Substitutions in a minibinder against a Bacteroidota thioesterase domain-containing protein

The target was a thioesterase domain-containing protein from Bacteroidota.

Target sequence: MDEKSMKPNIGDALGIEVLEVKADRVSGRMPVDSRTHQPYGLLHGGASVVLAETLGSVGSHFLVAPEGKQAVGIEVNANHVRGVRSGWVHGEAVLQHKGGKLHVWNITIVDDKERLICTSRLTVMIVSGPEKKSHA

Starting binder sequence: SREELRRALRAELERIAETSEDEFVAEVARGFLRNPRFRRAAKRAKSPEEFVKRMARKLLGGLYPLPKELREKMEREVAEVIRLFFELAELD

Co-folded model of the target and the binder:
Amino acid sequence: MDEKSMKPNIGDALGIEVLEVKADRVSGRMPVDSRTHQPYGLLHGGASVVLAETLGSVGSHFLVAPEGKQAVGIEVNANHVRGVRSGWVHGEAVLQHKGGKLHVWNITIVDDKERLICTSRLTVMIVSGPEKKSHA
Amino acid sequence: SREELRRALRAELERIAETSEDEFVAEVARGFLRNPRFRRAAKRAKSPEEFVKRMARKLLGGLYPLPKELREKMEREVAEVIRLFFELAELD
Repeated sequence: MDEKSMKPNIGDALGIEVLEVKADRVSGRMPVDSRTHQPYGLLHGGASVVLAETLGSVGSHFLVAPEGKQAVGIEVNANHVRGVRSGWVHGEAVLQHKGGKLHVWNITIVDDKERLICTSRLTVMIVSGPEKKSHA
Repeated sequence: SREELRRALRAELERIAETSEDEFVAEVARGFLRNPRFRRAAKRAKSPEEFVKRMARKLLGGLYPLPKELREKMEREVAEVIRLFFELAELD
């Protein structure tokens, strides 16, 4: 909807931008600055996990919301293989498995020089879209 | 007549489902035509405005944060599909 309808959220707080959404891939980016730093000025690995989860979750929602279903992330893992101090990180989620009950996404996050920063996998549970159910 | 209007609204939703250049909008129209949960939701709505707002939130909220122009375009197109569907459901 519009931004006035959305509650404050971690994606906005970290400056995450989803850039392209297709049936089998989603791309986005996240700034590397004080919003996403760990205390010593490197990109926080947890911020990368938020980016990864956001991209895969958007992809699953794109696929199932028109069917009246909802997507809930239920497992995410990540390997952080290179530090970044400034600029942007760029993520791409690629659909690996599309089932009726589960989607699996692989997410690759690179820096501005396209060096690998993080590799991640997200498992998304697909649930029926009841009118009163919570996403929690 | 009521029946003629119902057929026209359904035909317009079918046209959107078949011809929209936006894959998401087309899938939303198809979903409204095929899934009875949306008709049940429309019957429980307190007003057309409440239904459009709630359904747009459910359909588009998980795509946030999209670039502003893309989101605004999708919001307009999805809202139109929702309004057409609500009118169709009222005639049932």

Nothing was measured in the lab: all structures were computed, and each effect was judged from the predicted interface.

The first variant combined L59Y and P67T, and predicted affinity fell sharply. In the parent sequence, Leu59 on the binder's fourth helix lay against target Ala65 and hydrogen bonded through its backbone to target His61, while binder Pro67 only grazed the target. The variant could not be placed reliably. Tyrosine may have been too bulky, though losing proline could also have loosened the loop.

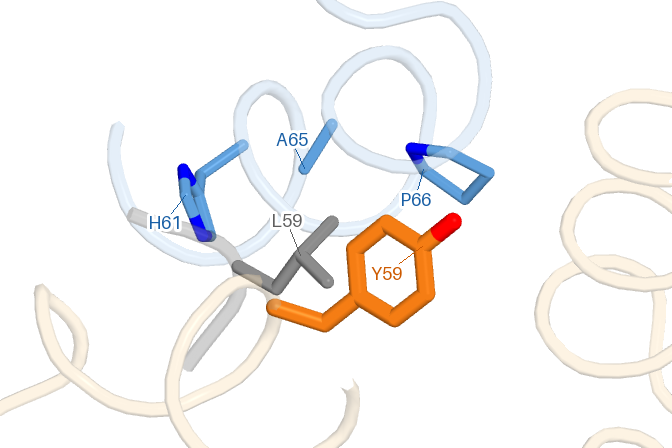
L59Y beside target His61, Ala65 and Pro66, with the old side chain gray, the new one orange and target residues blue. Each close-up shows one of several predicted models, with close polar atoms joined by dashes; the description keeps to bonds found in a majority of the models.

Y64I with E75F also produced a large decrease in predicted affinity. The binder's loop residue Tyr64 had touched target Met6, Asn9 and Asp12, hydrogen bonding to the last, and binder Glu75 had rested on target Met1. Isoleucine lacks tyrosine's reach and hydroxyl, but with two substitutions and no dependable model of the complex, the cause stayed open.

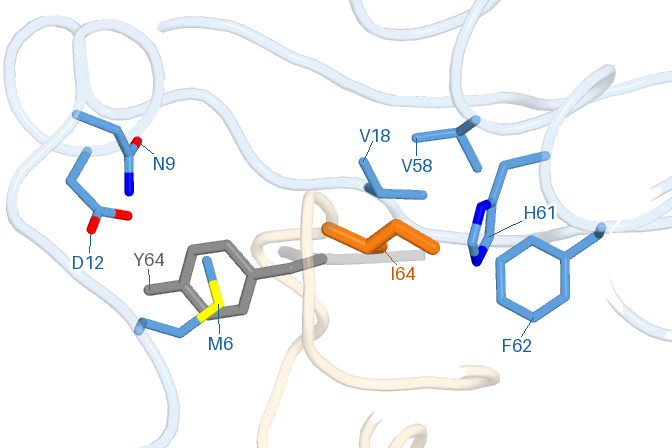
Y64I with target Met6, Asn9 and Asp12.

Pairing E27G with L63G lowered predicted affinity and left the binding position uncertain. Glu27 in the binder's second helix had leaned on target Pro66, and binder Leu63, in the loop, on target His61 and Phe62. Glycine offers no side chain for packing and adds flexibility, which could have hurt at either site.

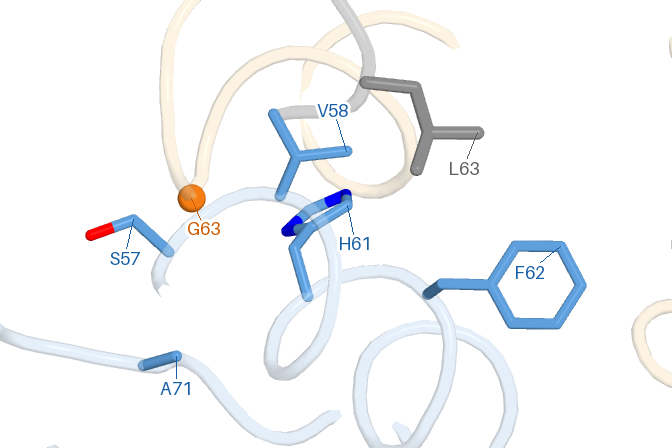
L63G near target Val58, His61 and Phe62.

With L63H alone, predicted affinity dropped steeply. No trustworthy complex emerged to replace the one in which leucine met the rings of target His61 and Phe62. Histidine is similar in size but much more polar, so this patch probably needed a hydrophobic partner.

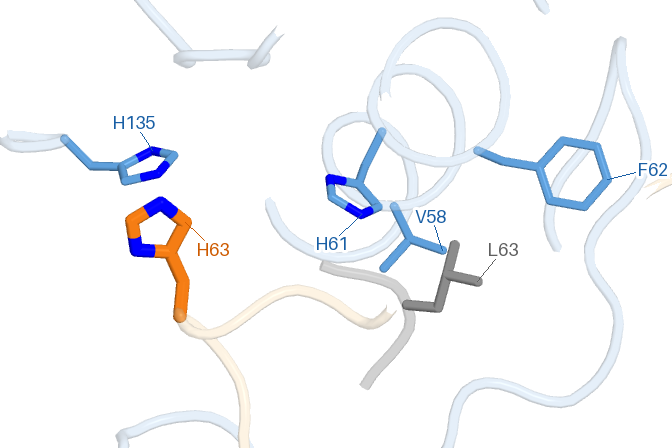
L63H near target Val58, His61 and Phe62.

Y64I was next combined with R71N, and predicted affinity was far below that of the parent sequence, again without a reliable arrangement. Arg71 in the binder's fifth helix had formed a salt bridge with target Glu3, which neutral asparagine cannot do. Two losses involving Y64I cast suspicion on it, though it was never tested alone.

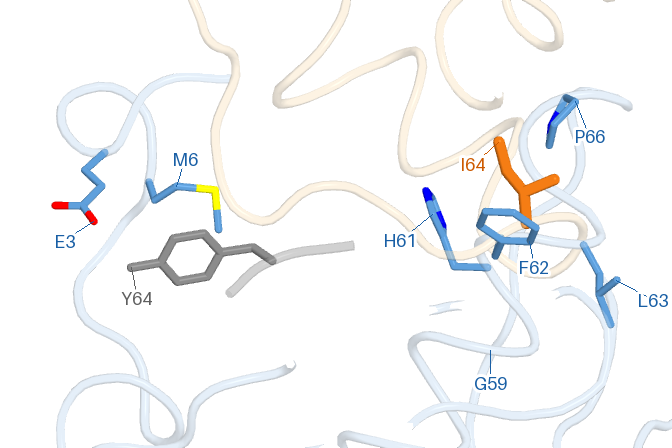
Y64I with target Glu3, Met6, His61 and Phe62.

A variant carrying A56V and K58T decreased predicted affinity. On the binder's fourth helix, Ala56 had touched target Met1, and the backbone of Lys58 had hydrogen bonded to target His61. The new contacts could not be established. Valine and threonine both branch close to the backbone and suit helices less well, which may have disturbed this segment.

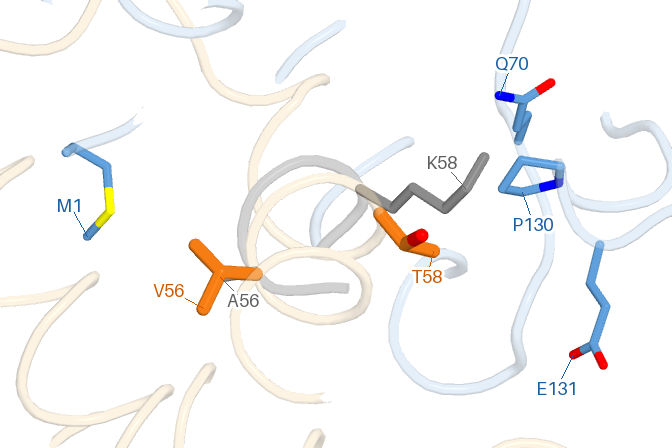
A56V and K58T with target Met1, Gln70, Pro130 and Glu131.

R37E left predicted affinity essentially unchanged. Arg37 in the binder's third helix had packed against target Gly68 and hydrogen bonded to its backbone, whereas glutamate made no lasting contact. Binder Phe38 also lost target Glu67, and binder Tyr64 lost target Asp12. These contacts were apparently dispensable, but with no gain the parent sequence stayed as it was.

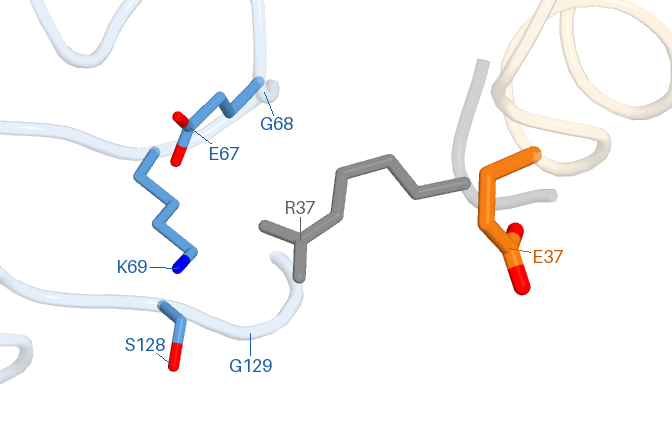
R37E beside target Glu67, Gly68 and Lys69.

R44M together with R71T cut predicted affinity heavily, and the binder had no well-defined placement. Arg44 in its third helix had made no consistent target contact, while Arg71 had paired with target Glu3. Removing two positive charges might have weakened attraction to nearby acidic residues, but the separate effects were unknown.

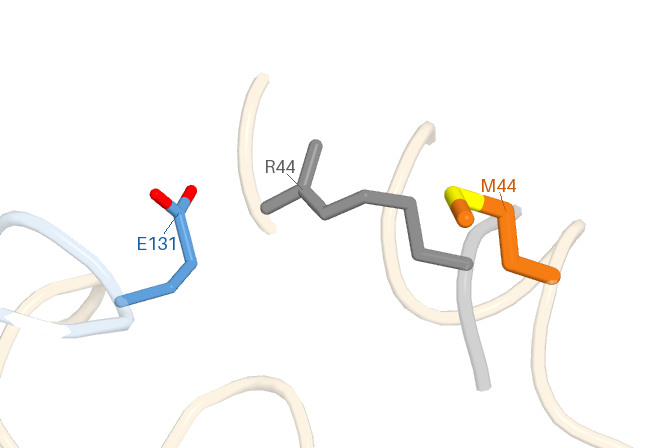
R44M and target Glu131.

The single substitution L59A caused a large fall in predicted affinity, with no credible complex. Alanine can still make the backbone hydrogen bond that leucine made to target His61. The leucine side chain therefore seemed to matter, either by covering target Ala65 or by supporting the binder's own fold.

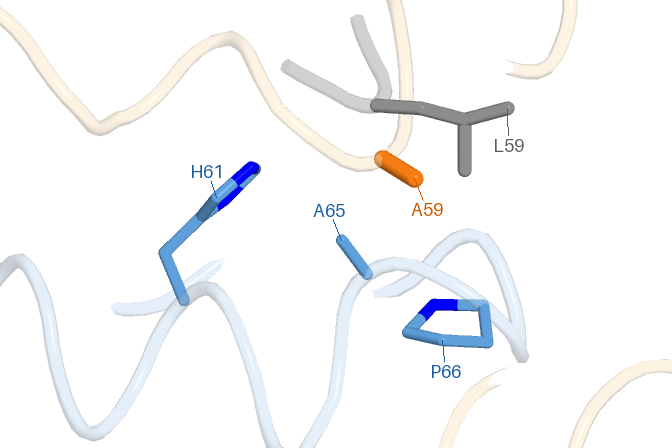
L59A beside target His61, Ala65 and Pro66.

Predicted affinity was also much lower for L59V with R71M, whose position on the target was unresolved. Valine shortened the side chain facing target Ala65, and methionine removed the charge facing target Glu3. Tyrosine, alanine and valine at binder position 59 had now all appeared in losing variants, suggesting a close fit for leucine, although only alanine was tested alone.

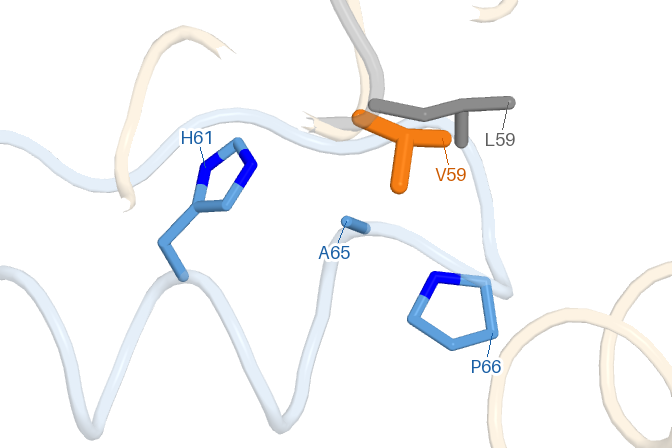
L59V beside target His61, Ala65 and Pro66.

K58F and P65L together gave a large increase in predicted affinity. Binder Phe58 kept the backbone hydrogen bond to target His61 and added packing against target Ala65, Gly68, Lys69 and Pro130. In the binder's loop, Leu65 retained proline's contacts with target Ile16 and Val18, including the backbone hydrogen bond to Val18, and also reached target Gly11 and Asp12.

Both substitutions plausibly buried more surface, and neither could be credited alone. The gain came even though binder Tyr64 let go of target Asp12 and binder Glu75 left target Met1. This variant became the parent sequence.

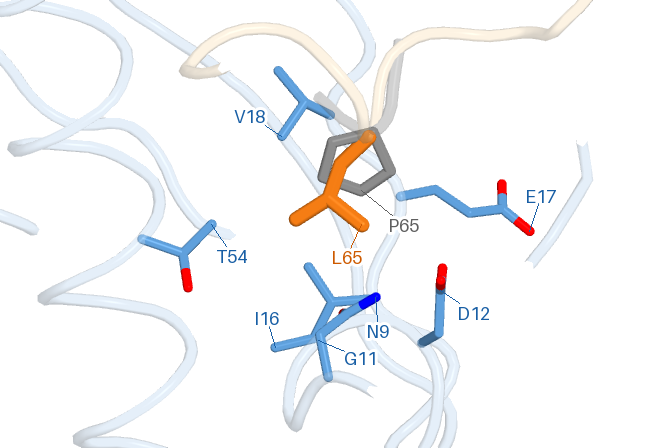
P65L among target Gly11, Asp12, Ile16 and Val18.

On that background, N35D sharply reduced predicted affinity and gave no dependable complex. Asn35, in the loop before the binder's third helix, had hydrogen bonded to the backbone of target Glu67. Aspartate has nearly the same shape but brings a negative charge, so repulsion from that glutamate was a likely explanation.

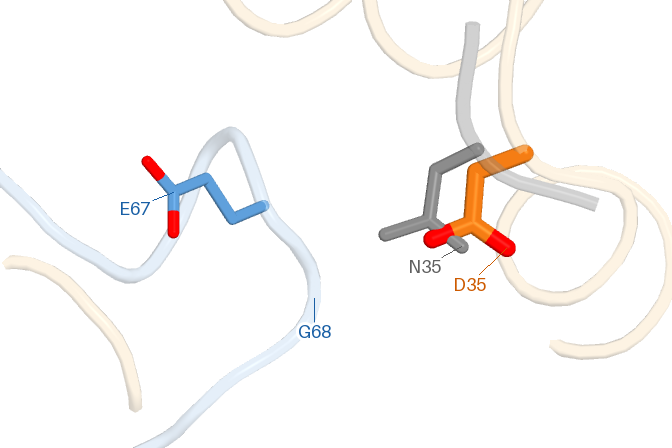
N35D near target Glu67 and Gly68.

N35Y raised predicted affinity. The binder's tyrosine packed against target Glu67 in place of asparagine's hydrogen bond, so that bond was evidently not required. A broad, neutral ring could cover the glutamate without the repulsion expected from aspartate. Tyr35 was carried into the parent sequence.

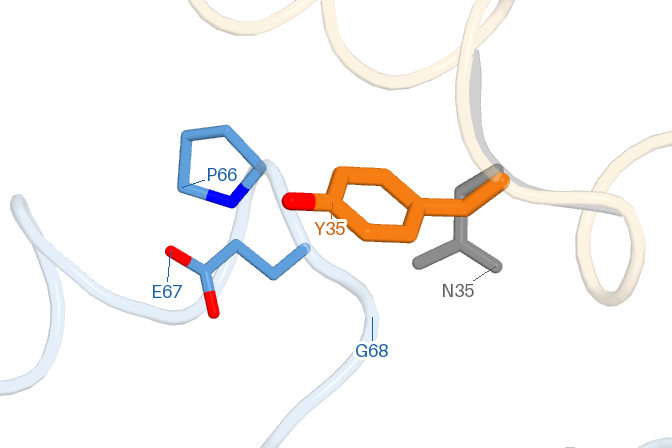
N35Y beside target Pro66, Glu67 and Gly68.

Adding F24Y and E27R, both in the binder's second helix, increased predicted affinity further. Tyr24 preserved phenylalanine's packing on target Phe62 and Pro66 and gained a hydrogen bond to target His61, presumably through its hydroxyl. The longer Arg27 touched target Phe62 as well as the Pro66 that glutamate had reached. Binder Phe58 meanwhile lost its backbone bond to His61. Either substitution could have driven the gain, and both joined the parent sequence.

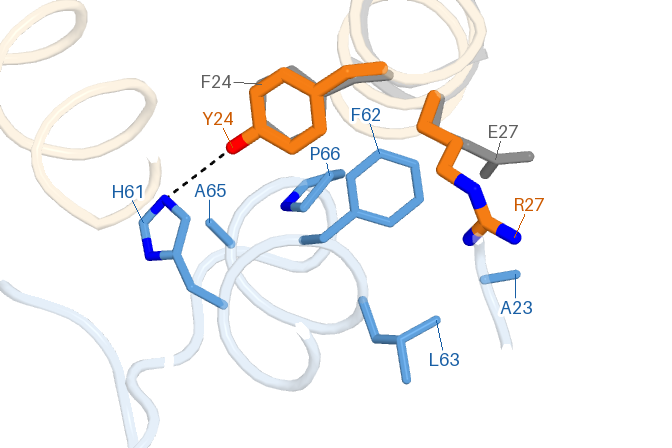
F24Y and E27R with target His61, Phe62 and Pro66.

G62P with L63F made no appreciable difference to predicted affinity. Binder Pro62 settled against target His61, which glycine had only brushed, and binder Phe63 extended leucine's contacts to target Val21 and Val58. Binder Arg71 regained a salt bridge to target Glu3, while binder Arg40 lost one to target Glu131. The extra packing brought no net benefit, and the pair was not kept.

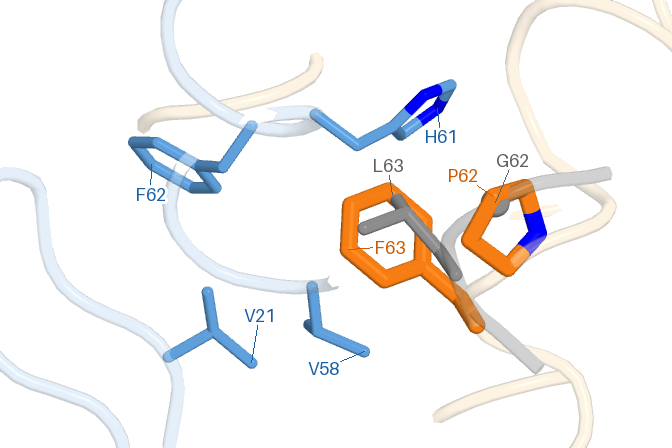
G62P and L63F with target Val21, Val58, His61 and Phe62.

Predicted affinity held about level with F38W and E90R, so neither was adopted. Binder Phe38 had lain against target Pro66, Glu67 and Gly68. Tryptophan gave up the Glu67 contact and hydrogen bonded to the backbone of Pro66, perhaps an even trade. Binder position 90 stayed out of regular contact with either side chain.

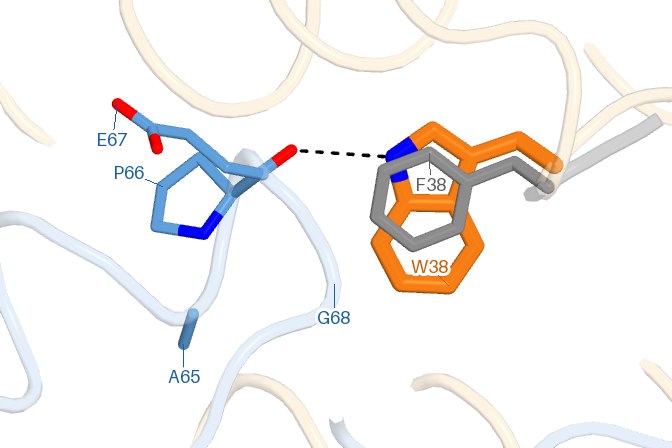
F38W beside target Pro66, Glu67 and Gly68.

A56I combined with L63F left predicted affinity about where it was. Neither alanine nor isoleucine at binder position 56 engaged the target consistently in this background. Binder Phe63 added target Val58 to its contacts with His61 and Phe62, but binder Tyr24 lost its hydrogen bond to His61. Phenylalanine again looked tolerable, and the parent sequence was retained.

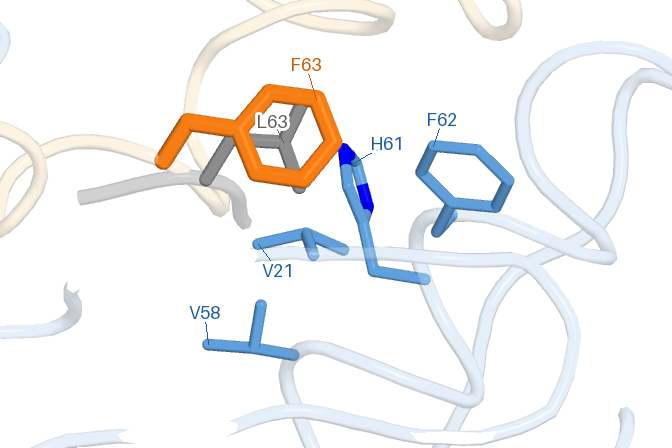
L63F with target Val21, Val58, His61 and Phe62.

F58Y with L63K decreased predicted affinity greatly. Binder Tyr58 made hydrogen bonds to target His61 and to the backbones of target Ala65 and Lys69, but lost phenylalanine's packing on Lys69, Gln70 and Pro130. Binder Lys63 scarcely reached target Phe62, where leucine had covered both it and His61.

Binder Glu23 and Arg27 also stopped packing on Phe62, although Arg27 gained a bond to its backbone, and binder Tyr24 lost its bond to His61. The new hydrogen bonds apparently could not make up for the lost packing. Harm from lysine would fit the L63H result, but F58Y may have contributed.

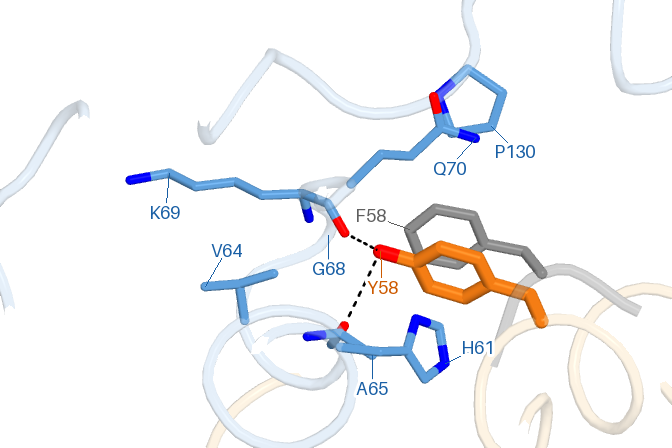
F58Y with target His61, Ala65, Gly68, Lys69, Gln70 and Pro130.

The best design overall carried F24Y, E27R, N35Y, K58F and P65L. Its predicted affinity was far above that of the starting binder, and its interface was modelled with confidence.

Final binder sequence: SREELRRALRAELERIAETSEDEYVARVARGFLRYPRFRRAAKRAKSPEEFVKRMARFLLGGLYLLPKELREKMEREVAEVIRLFFELAELD

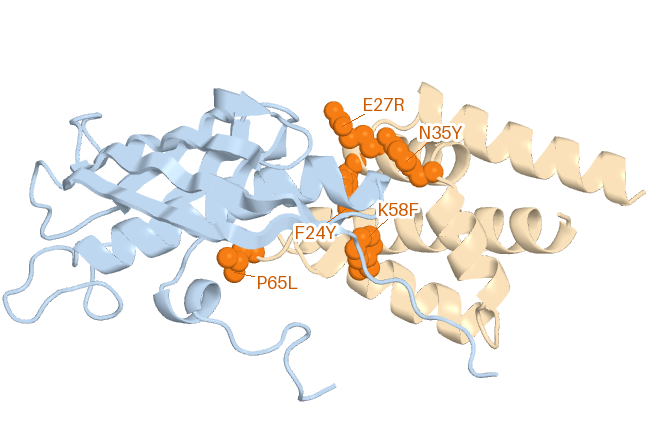
The final complex, with the target pale blue, the binder pale orange and side chains that differ from the start as orange spheres.

Overall, the predictions favored broad packing over the target's surface from His61 to Lys69. On the binder, that meant leucine at 59, a sizeable hydrophobic residue at 63 (leucine or phenylalanine), and a neutral aromatic at 35 against target Glu67. Tyr24 and Arg27 were favored as a pair over target Phe62 and Pro66, while either aromatic tried at 38 appeared acceptable. The largest predicted gain paired binder Phe58, reaching toward target Pro130, with binder Leu65, which covered target Ile16 and Val18 and kept a backbone hydrogen bond to the latter.

The predictions argued against shrinking binder Leu59, putting a polar side chain at 63, or placing a negative charge at 35. Replacing binder Tyr64 or Arg71, or introducing glycines or branched residues such as valine and threonine into the contacting helices, looked risky, though that evidence came only from paired substitutions. Extra contacts or hydrogen bonds did not by themselves raise predicted affinity, particularly when existing ones were lost in exchange.